# Designing a minibinder for a Psychrobacter hydrolase

The target is a gamma-glutamyl-gamma-aminobutyrate hydrolase family protein from an unclassified Psychrobacter, possibly a single domain of it.

Target sequence: MLTGSYSNVAPTRYGATHIEAKQDLGRDELSFKLLDYADKTGTPLLAVCRGLQEMNVHFGGTLHPDWREVEGFYEPHLEDNTQPLEVQYQPVHDVNIQANGRLAAFGEKWHVNSLHKQAIHKVGARLLVEALASDGLVEAVSLLQHPFMIGVQWHPELNYAQDDLSKFLFTEFIHYASKPQTE

The site consists of an exposed strand, the helices flanking it and nearby loops. The binder is a 72-residue miniprotein.

Starting binder: QERRAIAELKNYFVVITFYPDGTIRIKIFNPDGGEEEEFEEEEEDEEVEEEAEGEDDVVELFLKIAKLLYKN

All structures and binding effects here are inferred by computation, not observed in experiments.

At the outset, the binder's strand 1 pairs through backbone hydrogen bonds with target residues P44, L46 and V48, while its helix 2 lies against target F170, F173 and I174. Each mutant is built on, and compared with, the best design so far, called the working design. Mutations always refer to the binder.

## Strands 1 and 2 and their surroundings

Carrying R4T+F13I+N72Q, the binder is predicted to attach more firmly, and this mutant becomes the working design. Binder T4 settles against target T43, which arginine only grazed. The smaller I13 keeps target L34 but gives up the phenylalanine's contacts with R27, L30 and S31, while binder Q72 merely brushes the target. The binder also repositions, so no single mutation can take the credit.

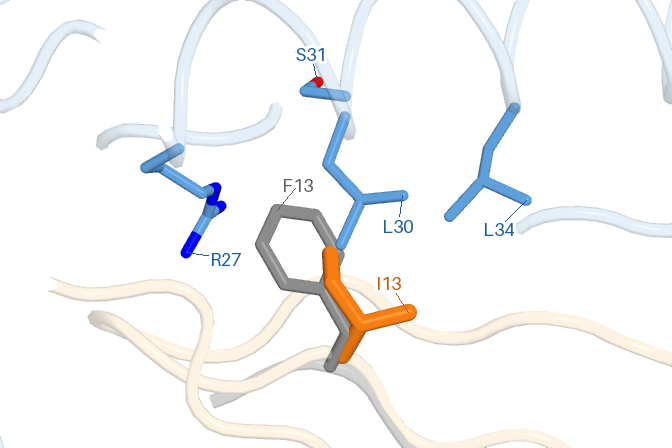
F13I beside target R27, L30, S31 and L34, with the old side chain gray, the new one orange and target residues blue. Only one of the repeated predictions is pictured each time, with dashes for its possible hydrogen bonds; a bond that most other predictions lack is treated as absent in the text.

When I16L+F18H is assessed, its predicted binding is far weaker than the working design's, and no reliable bound structure emerges. Binder F18 had rested on target A177 and S178, with binder I16 just reaching F173 and I174. The more polar histidine may suit this largely nonpolar surface poorly.

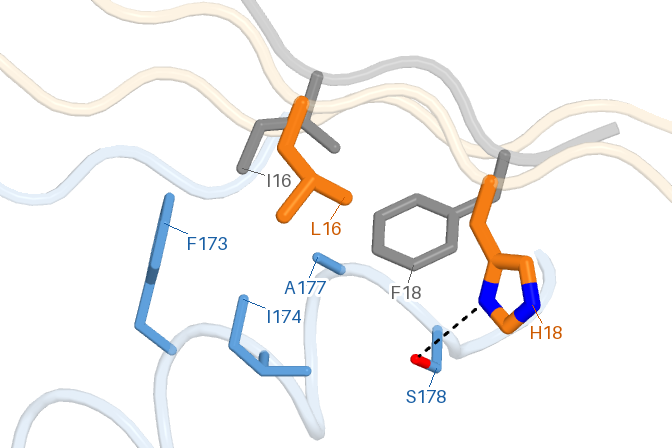
F18H and I16L near target F173, I174, A177 and S178.

Here E8I+N11H+P31N+E55D raises predicted binding, and all four mutations are kept. Binder E8 had a salt bridge to target R27 but also sat near the like-charged E54. I8 preserves the strand pairing and nestles against target S31, L35, L45 and G51, so removing repulsion and adding nonpolar contact may outweigh the lost bridge. In the altered pose, binder N31 moves from target L30 to R27, and binder H11 loses the contact with target S5. Binder D55 retains a hydrogen bond to target S178, trading H175 for I174.

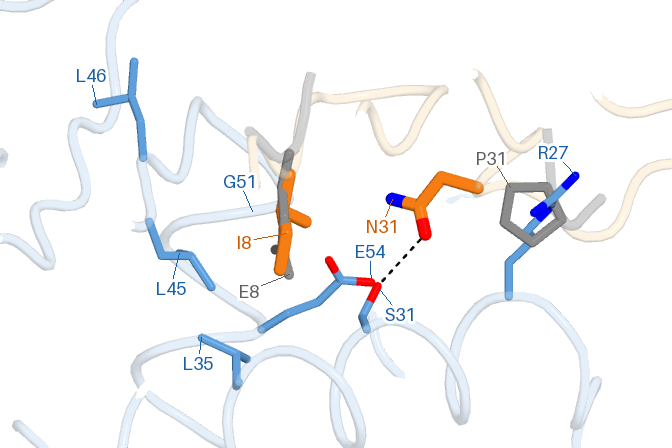
E8I and P31N with target R27, S31, L35, L45, G51 and E54.

With I13W+N30Q+G34W+L63R, the binder is expected to hold far less firmly. Both tryptophans find contacts around target R27, but binder R63 loses target F170, and D55 loses its hold as the binder moves. Putting a charge where leucine covered an aromatic ring is one plausible cost.

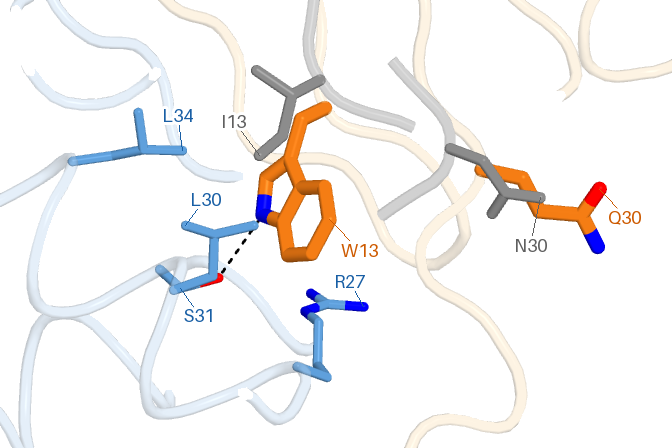
I13W and N30Q near target R27, L30, S31 and L34.

For A5D+N31L+E35D+L63E, computed binding is far weaker than the working design's, with no dependable placement. Binder A5 had touched target F173, and binder L63 had touched Y160 and F170. Acidic groups are costly to bury against such rings, which may explain the decline.

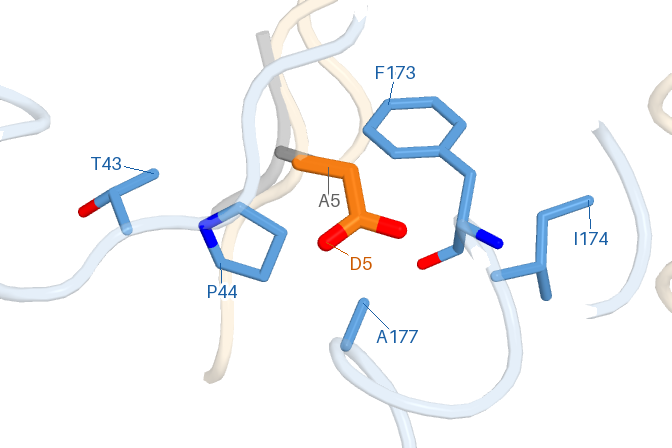
A5D among target T43, P44, F173, I174 and A177.

I13W+F18W+N30Y sharply lowers predicted binding, again leaving the binder's position uncertain. Binder I13 had fitted against target L30, S31 and L34, and binder F18 against I174, A177 and S178. Tryptophans may crowd these spots, though there is no trustworthy structure to confirm it.

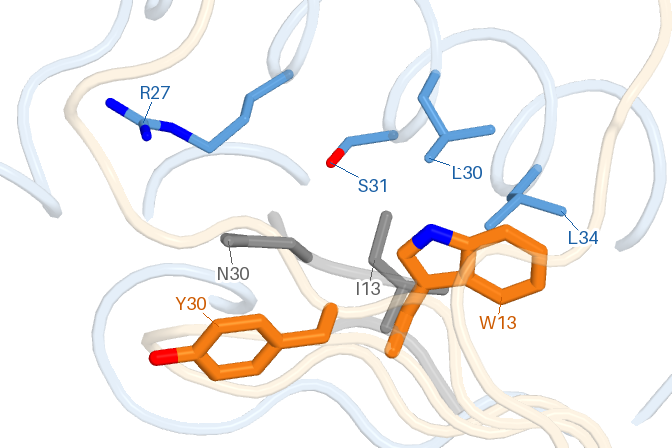
I13W and N30Y beside target R27, L30, S31 and L34.

## Helix 2 and the loop after strand 1

Carrying D57Y+K67E+L68E, the binder should attach more firmly, according to the prediction, and the mutant becomes the working design. Binder K67 only skimmed target E157, L158 and Y160, whereas E67 lies against Y160 and hydrogen-bonds to it. Glutamate is a good acceptor for a tyrosine hydroxyl. Binder K71 also reaches target Y89 and L158. Positions 57 and 68 make no lasting contact, so any effect of theirs is probably indirect.

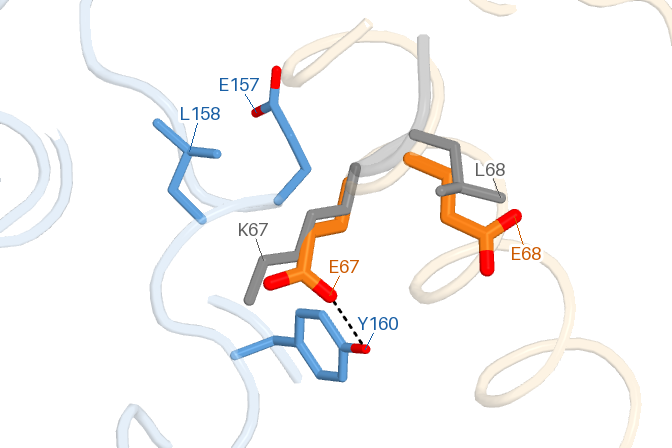
K67E and L68E near target E157, L158 and Y160.

The K10E+N30D+K64Y mutant is predicted to bind less strongly than the working design. Binder E10 gains a hydrogen bond to the backbone of target R50 but loses C49, and binder Y64 meets target Y160. As the binder resettles, its D55, V58 and V59 lose contacts with target S178, I174 and F170, respectively. These losses may outweigh the gains.

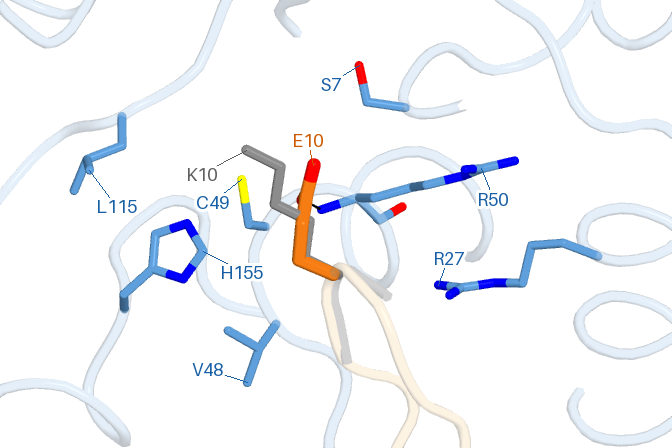
K10E with target R27, C49, R50 and H155.

Here K10E+I13F+F39M keeps predicted binding about steady, and the working design stands. Binder E10 keeps the lysine's contacts and adds the bond to target R50, F13 adds target S31, and binder M39 stays clear of the interface. Binder T4 loses target T43. Extra contacts do not necessarily improve a design.

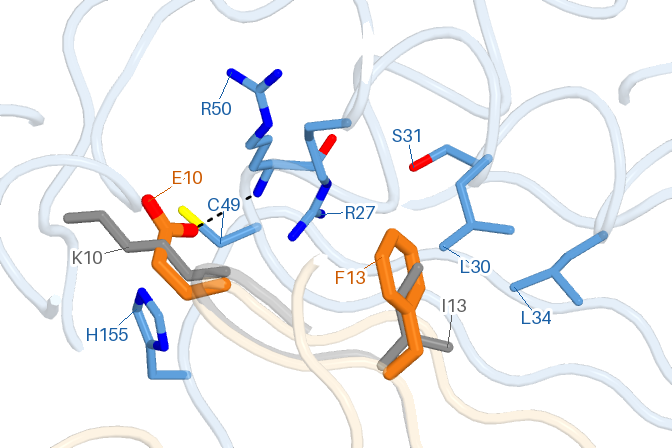
K10E and I13F near target R27, L30, S31, L34, R50 and H155.

With F18L+E36M+D55S+Y70F, the modelled attachment is less firm. Binder L18 no longer reaches target I174, M36 drops target L25, and S55 loses the hydrogen bond to target S178. Binder F70 retains the tyrosine's partners, target Y89, H155 and L158, so the shorter side chains at 18 and 55 are likelier causes.

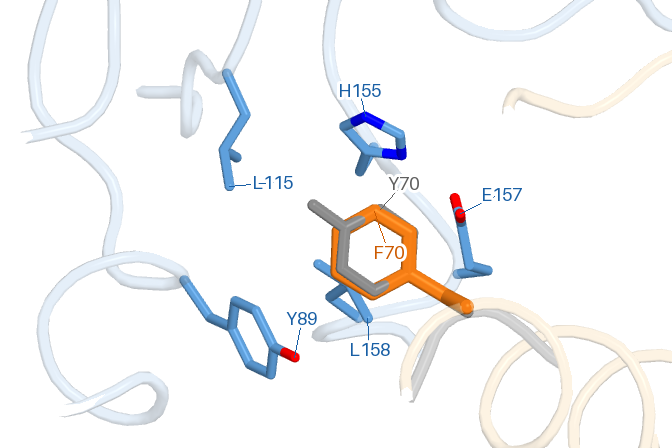
Y70F among target Y89, H155, E157 and L158.

## The binder's amino terminus and helical face

Assessed against the working design, E2W+R3W+K64L binds far less strongly in the prediction. Binder W3 keeps the arginine's contacts with target K179 and P180, W2 finds no partner, and L64 only grazes target Y160. The binder shifts, with F18 leaving target S178 and N31 leaving target R27, but these small changes hardly explain so large a drop.

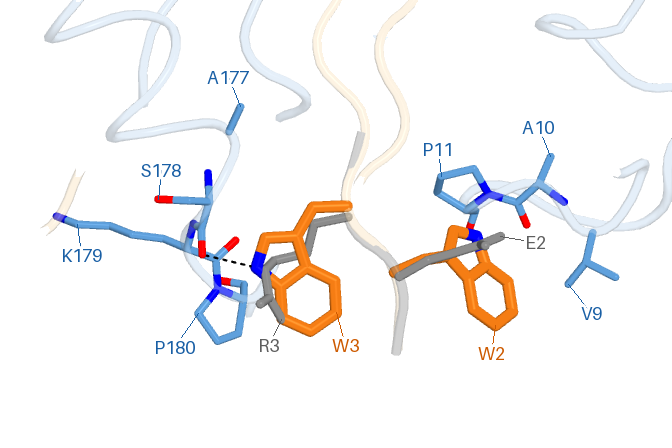
R3W and E2W near target S178, K179 and P180.

V59T+F62Y+L63I+Y70F greatly lowers computed binding. Binder T59 keeps target F170 but loses T171 and I174, and binder E67 loses its hydrogen bond to target Y160. The other three mutated residues keep their partners. Hydroxyls at 59 and 62 may be poorly accommodated on this hydrophobic face.

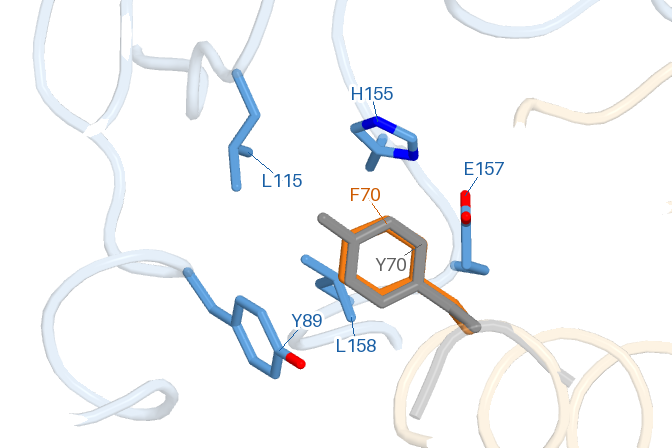
Y70F with target Y89, L115, H155, E157 and L158.

## Strand 1 and its neighbors

Carrying A7L+K64Y, the binder is predicted to attach more firmly, and both mutations enter the working design. Binder A7 touched only target F173, whereas L7 spans L46, F170 and F173, apparently filling space between the target's strand and helix. Binder Y64 remains marginal to target Y160. This points toward the leucine, although it is not tested alone.

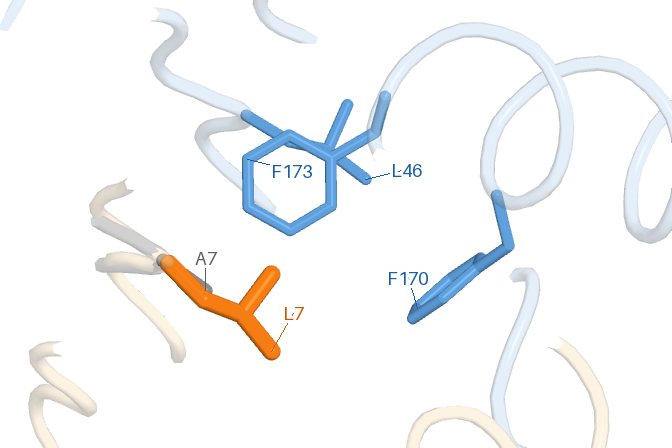
A7L against target L46, F170 and F173.

For K10E+I13F+Y70L, predicted binding is weaker than the working design's. In a shifted pose, binder E10 bonds to target R50 but loses S7 and H155, while F13 adds target L34. Binder L70 loses target Y89, H155 and L158 altogether. Since K10E+I13F appeared in a roughly neutral mutant earlier, the missing ring at 70 is the leading suspect.

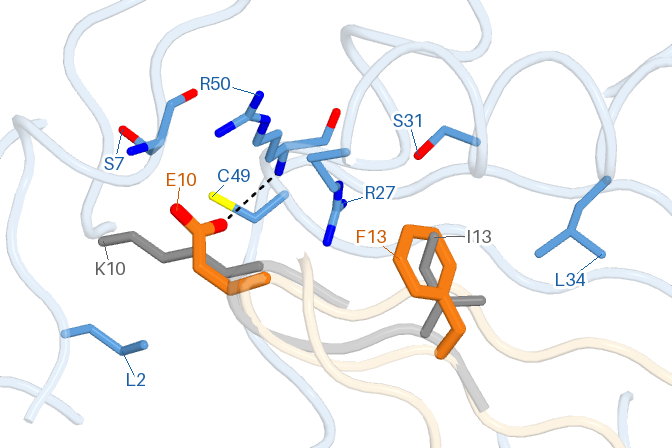
K10E and I13F near target S7, R27, S31, L34 and R50.

Here R3K+L7V+F62I+K71I lowers predicted binding steeply. Binder V7 loses target L46 and F170, and I62 loses target I174. Binder K3 gives up target P180 while bonding to the K179 backbone, and I71 leaves target Y89. The smaller side chains probably leave the hydrophobic center underfilled.

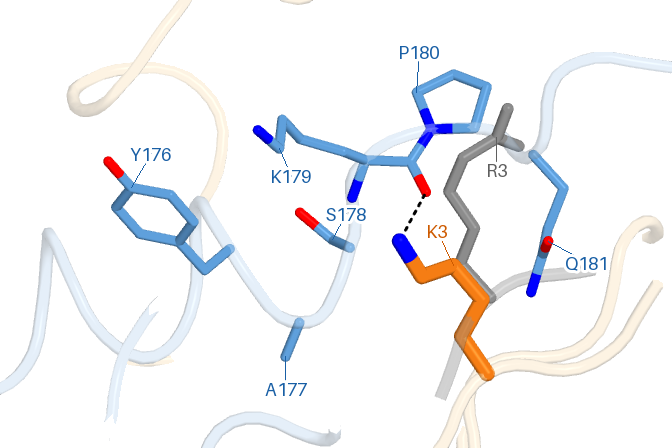
R3K beside target S178, K179, P180 and Q181.

With L7I+I16L+N31S+Y64H, the binder is expected to attach far less firmly, and it sits differently. Like valine, isoleucine at 7 touches only target F173, suggesting that branching near the backbone limits its reach. Binder S31 loses the asparagine's hydrogen bonds to target R27. Binder L16 keeps target F173, and H64 makes no stable contact.

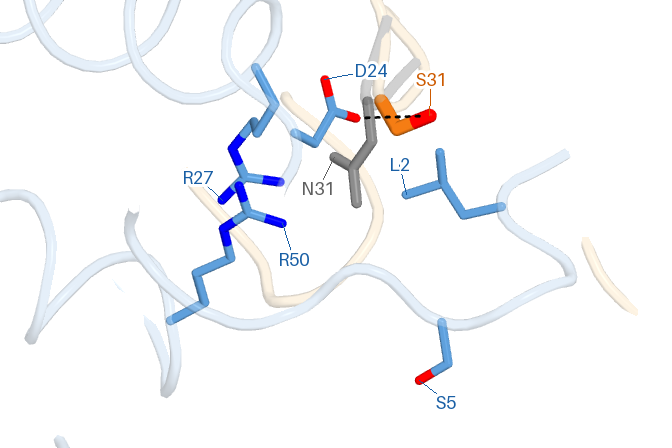
N31S near target D24, R27 and R50.

## What the target asks of a binder

The best design overall is the one that gains A7L+K64Y, and it also carries R4T+F13I+N72Q, E8I+N11H+P31N+E55D and D57Y+K67E+L68E. Its predicted binding is far stronger than the starting binder's, and its interface is modelled with confidence.

Final binder: QERTAILILKHYIVVITFYPDGTIRIKIFNNDGGEEEEFEEEEEDEEVEEEAEGDDYVVELFLYIAEELYKQ

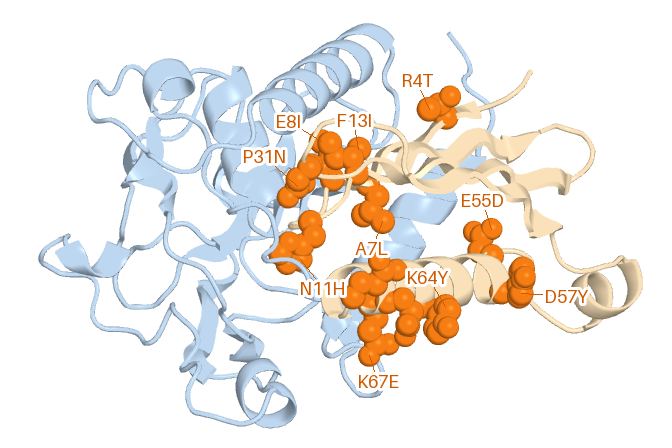
The final complex, with the target pale blue, the binder pale orange and side chains that differ from the start as orange spheres.

Because mutations arrive in groups, the preferences at individual positions remain inferences. The predictions favor a binder strand that pairs with target P44, L46 and V48 and carries hydrophobic side chains at 6, 7 and 8. Leucine at 7 bridges target L46, F170 and F173, and isoleucine at 8 lies against L35 and L45. Binder V58, V59, F62 and L63 supply a nonpolar face for target F170 and I174, with A5 and F18 covering target A177.

Around this center, the predictions favor an aromatic ring at binder position 70 for target Y89, H155 and L158, glutamate at 67 for target Y160, and asparagine at 31 for target R27. Isoleucine or phenylalanine appears to serve at 13. They disfavor charges at binder positions 5 and 63, hydroxyls at 59 and 62, tryptophan at 13 or 18, and valine or isoleucine at 7.